We start with a 69-residue minibinder that has no well-defined place on its target, a bacterial DinB-like domain-containing protein. The structures and binding outcomes we discuss are all computed predictions, not measurements.

Here is the target: MSIFSDKLEEFKQVKYEVKSLIDLFPPSKREEVLFDKWTLKDVIAHLSHWMEDDLHALNNLAHGKKSYWYPDIEKFNKEGVEKRKKLSWTLVCDEFVSLISNLEAAYTNLPIELQESDMWENHEGTPLRSLIVDIEHWSEEHVPSLTKALEKLGIGAN

And here is the starting design: MEKLREAARRAFERLLQYRQGSALSEPGMSAALDEADKEFAGMSAEELKEAIRKMSRGGPFYLASLLDD

In silico complex, binder last:
């Protein structure tokens, strides 16, 4: 198996893990603040915003185009949450699940010669690198924070 | 404080890896991280939290994973 195939499998596993953690929250806790000003629904919106951007970039690359990478991470995060703030839990979750599926398909169907091609107009970055960074984002930041939130609710996965 | 400095360093490392791709050599990466360590060593806890929030994709949620509240 290639390094790209191994990382795509890790990507699938970490997305499943985060989805499983989200599903453990009782409905009454879906819109309560978890940390700072963000709720569980906001976490889902935030993840969708990053996946939507990645999906657009992969689709552009597959059609011989490069994308513009958004340089202000804090502003990007805020926009992703605000854009979806008034949507229902159901709509936010439906988008989330759809984006997971579409992003997995986009990586799976990406031609092998593009897996390490630059996909951004304003900096260097490849689909393989994006896959690695996305895995790290979910596994290093969201798995621990969601696990802690569940433990505080007495729902621990231990 | 050491947890916050380590988190800031890790967030910066990931940011460099993502933005620089394979163009950044191993010595270049080490030099950039060493310079960032000097800057982080001079920061208060509040400054480190702000830096982490600005450099990590997860922002406040990365901080939540590091803090005991």
């Amino acid at each position: 198996m290639s390094i790209f195939s191994d990382k795509l499998e890790e990507f699938k596993q970490v997305k499943y893990e985060v989805k499983s953690l989200i599903d453990l929250f009782p409905p009454s806790k879906r819109e309560e603040v978890l940390f700072d000003k963000w709720t569980l629904k906001d976490v889902i919106a935030h993840l969708s915003h990053w996946m939507e951007d990645d999906l657009h970039a992969l689709n552009n690359l597959a059609h011989g185009k490069k994308s513009y990478w958004y340089p202000d991470i804090e502003k990007f995060n805020k926009e992703g949450v605000e854009k979806r703030k008034k949507l229902s839990w159901t709509l936010v979750c439906d988008e989330f699940v759809s984006l997971i599926s579409n992003l997995e398909a986009a990586y799976t169907n990406l031609p092998i010669e593009l897996q390490e091609s630059d996909m951004w107009e304003n900096h260097e970055g490849t689909p393989l690198r994006s896959l690695i960074v996305d895995i790290e984002h979910w596994s290093e930041e969201h798995v621990p924070s969601l696990t802690k939130a569940l433990e505080k609710l007495g729902i621990g996965a231990n | 404080m050491e947890k916050l400095r380590e988190a800031a360093r890790r967030a910066f490392e990931r940011l460099l890896q993502y933005r620089q791709g394979s163009a950044l050599s191993e010595p270049g990466m080490s030099a950039a991280l060493d310079e960032a360590d000097k800057e982080f060593a001079g920061m208060s806890a509040e400054e480190l939290k702000e830096a982490i929030r600005k450099m990590s994709r997860g922002g406040p949620f990365y901080l939540a994973s590091l803090l005991d509240d």

Each candidate is built from, and compared with, the best design so far, the incumbent. Residues belong to the binder unless I assign them to the target.

## Position 20

Following Q to D at position 20, the complex shows improved predicted binding. The binder now settles into place, although this first-helix aspartate only grazes target E124, which hardly explains the gain. This becomes the incumbent.

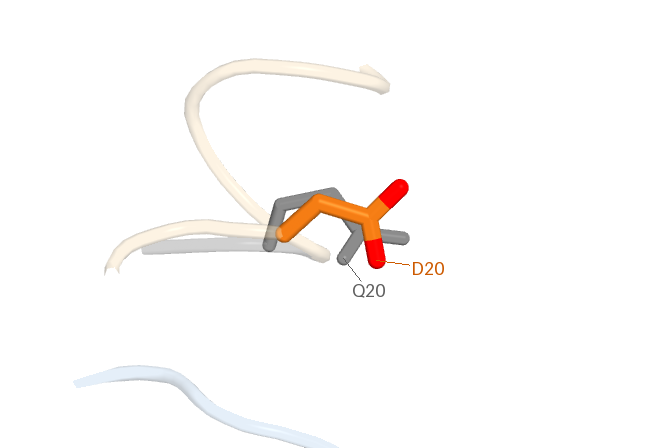
Q to D at position 20, old side chain gray and new orange, with no target residue (blue in other close-ups) near enough to draw. In every panel, a dashed line is a polar contact in that particular model; some don't hold up in repeat predictions, and the text doesn't count them.

## Positions 3, 15 and 17

Following K to R at position 3, L to Q at 15 and Q to R at 17, predicted binding is enhanced. Locally, these first-helix changes offer no explanation: R3 approaches the target's likewise positive K148, Q15 leaves target I73, and R17 loses a backbone hydrogen bond to target R129. Farther away, F61 shifts from target H46 and H142 to L34, S145 and L146, so reseating may matter. We keep the changes together, crediting none alone.

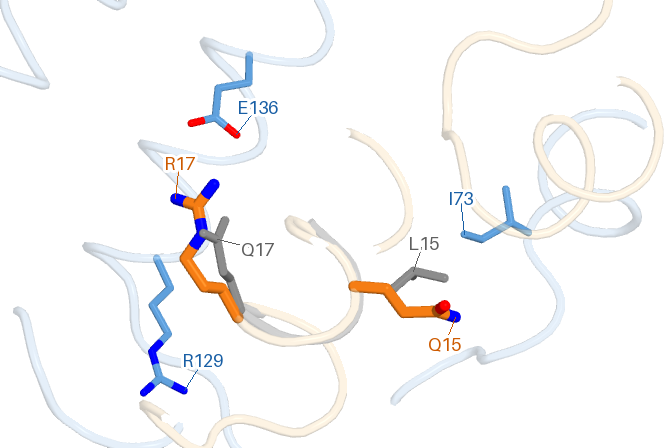
Q to R at 17 and L to Q at 15, with target I73, R129 and E136.

## Position 17

What R to Y at position 17 does to predicted binding is essentially nothing. Arginine brushes target R129, whereas tyrosine rests against both R129 and I132. Extra contact need not pay, and the incumbent stays.

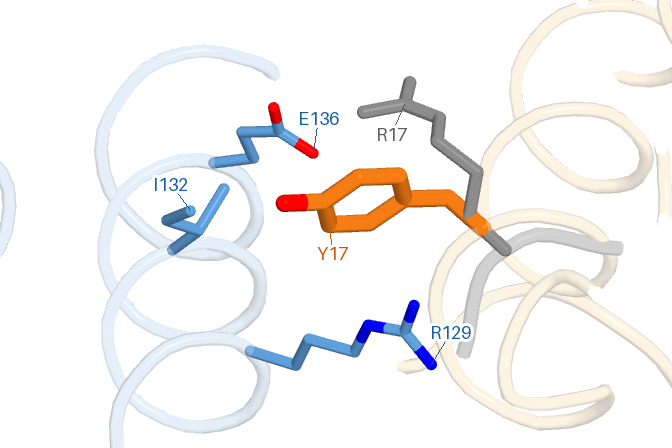
R to Y at 17, with target R129, I132 and E136.

## Position 18

With Y to K at position 18, modelled recognition of the target is far poorer. The incumbent's first-helix tyrosine lies against target R129 and V133, with a backbone hydrogen bond to target H123. Lysine leaves no reliable placement, perhaps because it replaces a broad ring with positive charge beside an arginine.

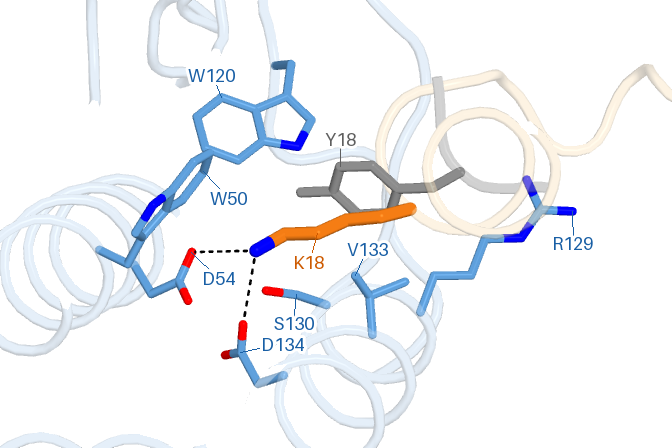
Y to K at 18, with target residues including W120, R129 and V133.

## Position 21

A loop change, G to Y at position 21, leaves predicted binding about as it is. Glycine's backbone hydrogen bond to target R129 gives way to a glancing contact with target E124. We keep glycine.

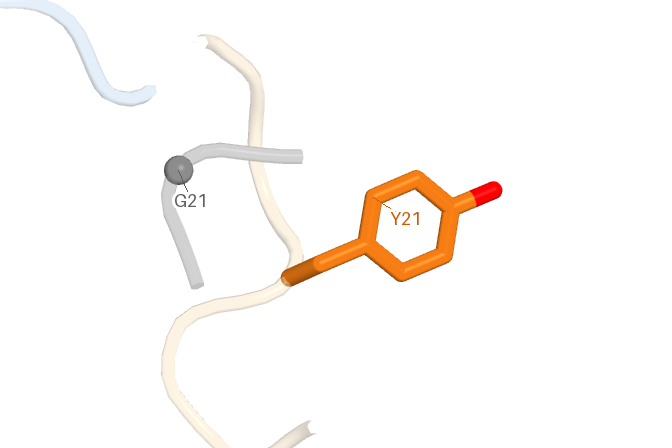
G to Y at 21, the old binder overlaid on the new pose, with no target residue near enough to draw.

## Positions 3, 17 and 62

Changing R to V at position 3, R to Y at 17 and Y to P at 62 is predicted to render the binder far less potent. Y62 previously leaned on target E141; now the whole arrangement is uncertain. Since Y17 alone is neutral, suspicion falls on valine or on proline, which could distort the fourth helix.

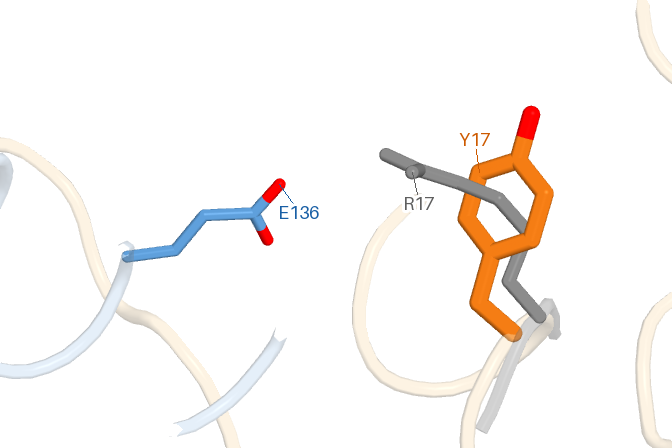
R to Y at 17, overlaid on the earlier pose, with target E136.

## Positions 14 and 62

Following R to S at position 14 and Y to R at 62, the modelled complex shows impaired binding. R14 touches target V133 and forms salt bridges with target E136, E140 and E141; serine only hydrogen-bonds to E136. R62 picks up bridges to target E140 and E141, apparently without compensating.

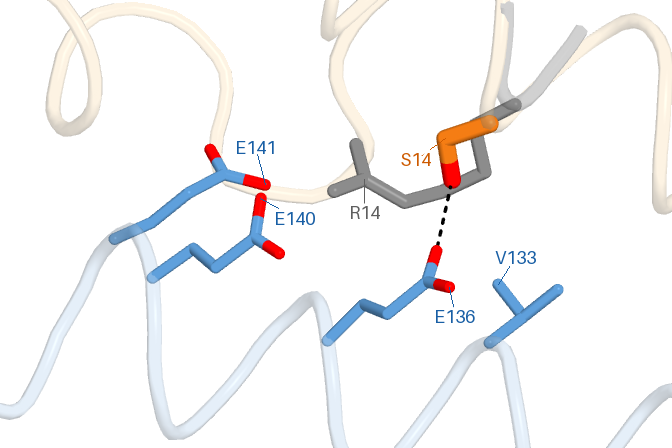
R to S at 14, with target V133, E136, E140 and E141.

## Positions 3 and 17

Following R to E at position 3 and R to H at 17, computed binding is reduced. Glutamate should suit target K148 better than arginine does, and R17 only skims target R129, yet the candidate finds no clear seat. The contacts don't explain this.

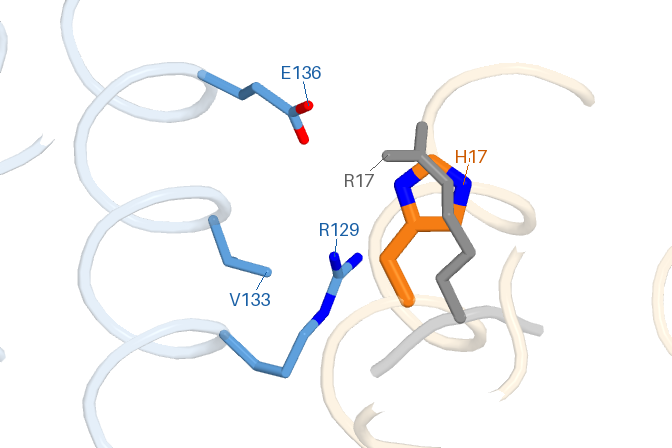
R to H at 17, with target R129, V133 and E136.

## Positions 18, 57 and 62

What Y to M at position 18, R to Q at 57 and Y to F at 62 do to predicted binding is reduce it sharply, leaving the placement unresolved. In the incumbent, loop residue R57 lies against target W50, V133 and H137, with backbone hydrogen bonds to target H46 and N77. Replacing both it and the Y18 ring may be costly, but we cannot apportion blame.

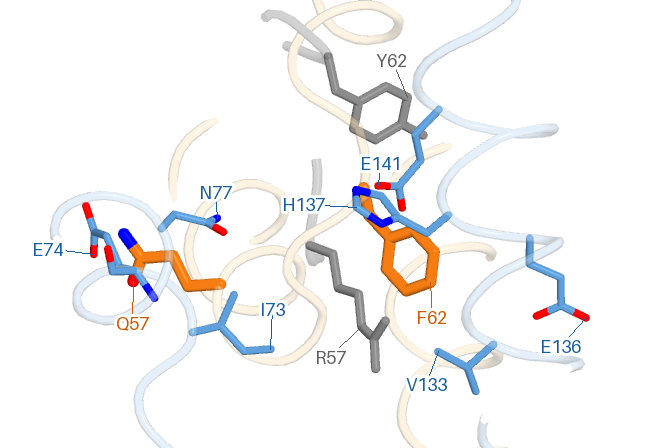
R to Q at 57 and Y to F at 62, overlaid on the earlier pose, with target residues including N77, H137 and E141.

## Position 19

With R to L at position 19, predicted recognition is poorer. This first-helix arginine rests on target W69 and makes a backbone hydrogen bond to target H123. Leucine merely sits against that histidine, suggesting that arginine's reach to the tryptophan ring helps.

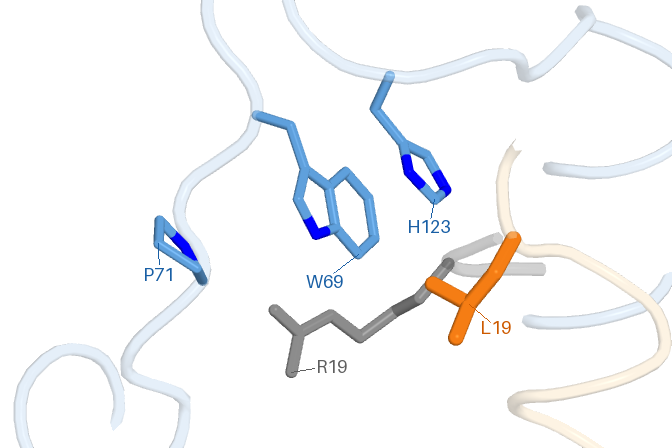
R to L at 19, with target W69, P71 and H123.

## Positions 53, 56 and 57

In the third helix and following loop, R to Y at position 53, S to F at 56 and R to T at 57 greatly weaken predicted binding. No dependable pose remains. R53 had little contact, but phenylalanine cannot reproduce serine's hydrogen bond to target E141, and threonine is probably too short to span target W50, V133 and H137.

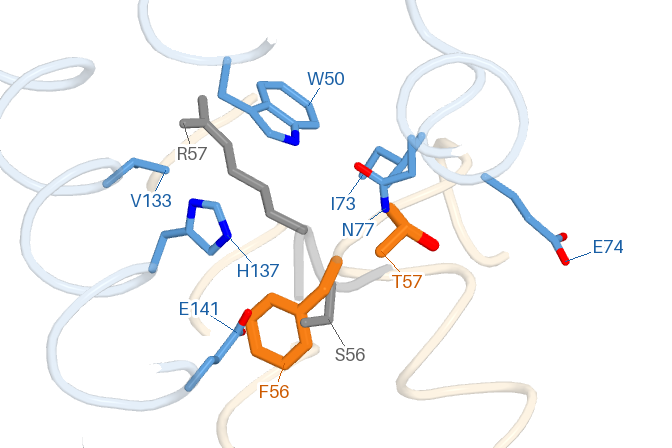
R to T at 57 and S to F at 56, overlaid on the earlier pose, with target residues including W50, H137 and E141.

## Positions 54, 61 and 65

Changing K to R at position 54, F to W at 61 and S to R at 65 is expected to make the binder far less potent. Its docking becomes uncertain. In the incumbent, K54 grazes target I73, F61 nestles among target L34, W38, V43, S145 and L146, and S65 hydrogen-bonds to target S145. Either larger fourth-helix residue might crowd this patch.

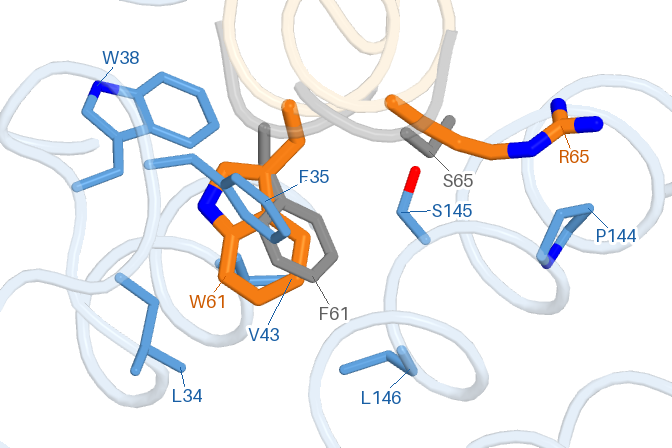
F to W at 61 and S to R at 65, with target residues including W38, V43 and S145.

## Positions 55 and 57

Following M to A at position 55 and R to Y at 57, the complex shows impaired predicted binding. Position 55 brushes target I73 either way, while tyrosine retains arginine's contacts and adds target I73. Lost positive charge might matter, but the contacts give no answer.

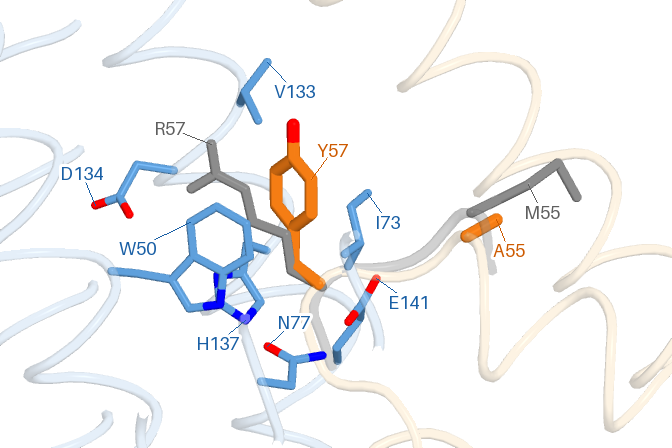
R to Y at 57 and M to A at 55, with target residues including W50, I73 and H137.

## Position 3

Following R to W at position 3, predicted binding is greatly reduced, and the binder has no settled position. Arginine's only apparent interaction is a like-charge approach to target K148, so the loss is unexplained.

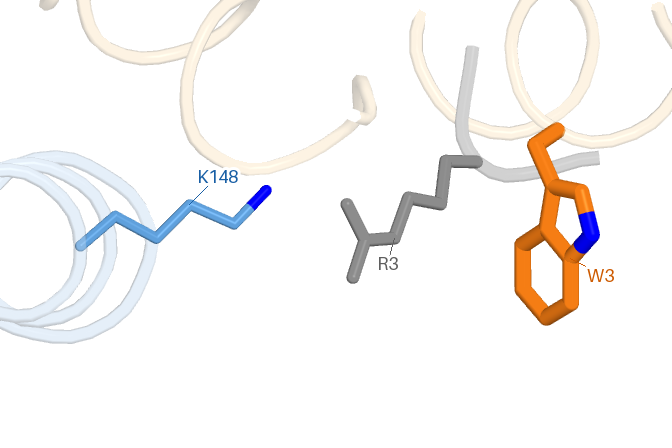
R to W at 3, with target K148.

## Position 61

What F to P at position 61 does to predicted binding is improve it. Proline keeps target W38 and V43, exchanging target L34, S145 and L146 for F35 and H142, while S65 loses its hydrogen bond to target S145. Proline is often tolerated near a helix's start, and its compact ring may suit these aromatic neighbours. This is our new incumbent.

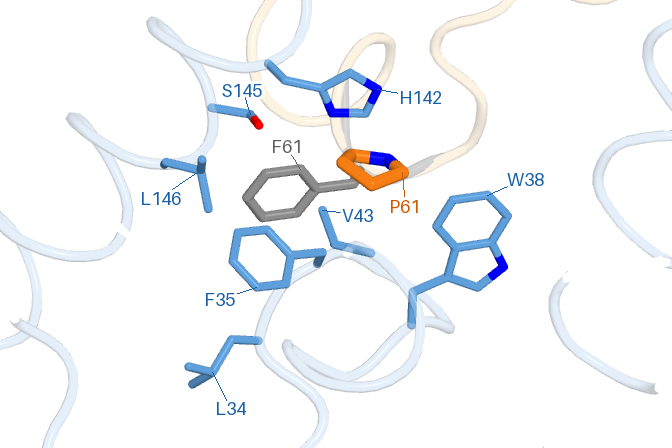
F to P at 61, with target residues including F35, W38, V43 and H142.

## Positions 19 and 61

With R to S at position 19 and P to F at 61, modelled recognition is far poorer. Position 19 only skims target H123 and E124, before and after. Phenylalanine adds target D42 and H46, but R14 loses its salt bridge to target E136 and contact with V133. The bulkier ring may shift the binder, though serine could contribute.

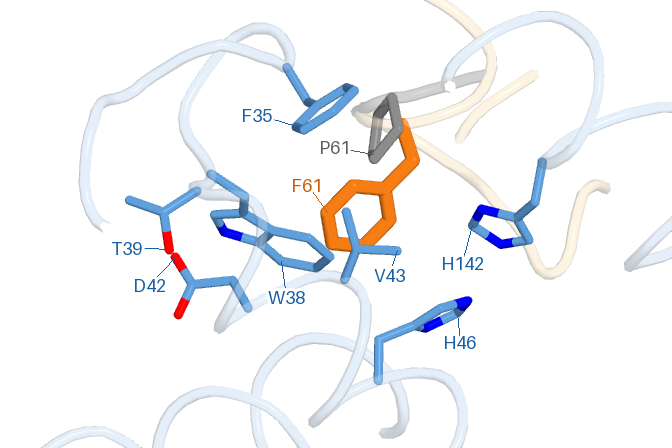
P to F at 61, with target residues including W38, D42 and H46.

## Positions 1 and 62

At the amino terminus and in the fourth helix, M to S at position 1 and Y to F at 62 strengthen predicted binding. Position 1 makes no lasting contact, and either ring rests on target E141, so the cause is unclear. We keep both.

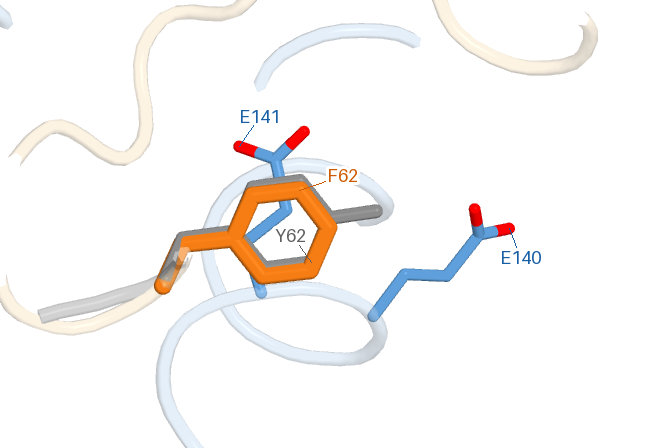
Y to F at 62, with target E140 and E141.

## What this target wants

That last candidate is the best overall, with a confidently modelled interface and far better predicted binding than the start. It carries S1, R3, Q15, R17, D20, P61 and F62.

Here is its sequence: SERLREAARRAFERQLRYRDGSALSEPGMSAALDEADKEFAGMSAEELKEAIRKMSRGGPPFLASLLDD

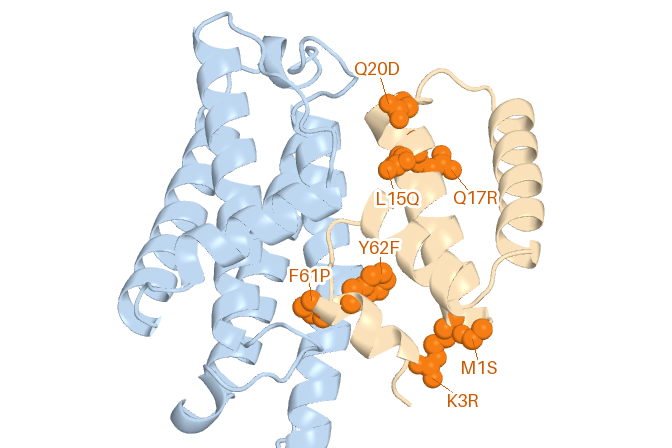
The final complex, target pale blue and binder pale orange, with side chains that differ from the start as orange spheres.

Along the first helix, the predictions favor arginines at 10 and 14 facing the target's acidic patch around E136 and E140, tyrosine at 18 against target R129, I132 and V133, arginine at 19 on target W69, and aspartate at 20 hydrogen-bonding to target H123. Arginine at 3 is preferred, for unclear reasons.

Farther along, they favor arginine at 57 against target W50 and H137, compact proline at 61 among target F35, W38, V43 and H142, and an aromatic ring at 62 on target E141. Small serines at 56 and 65 fit beside target E141 and S145, though neither is varied alone.

They discourage lysine at 18 and a bulky ring at 61 and, on evidence from combined changes, shortening R14 or replacing R57. Above all, avoid adding bulk merely to gain contacts: here, touching more of the target does not reliably improve predicted binding.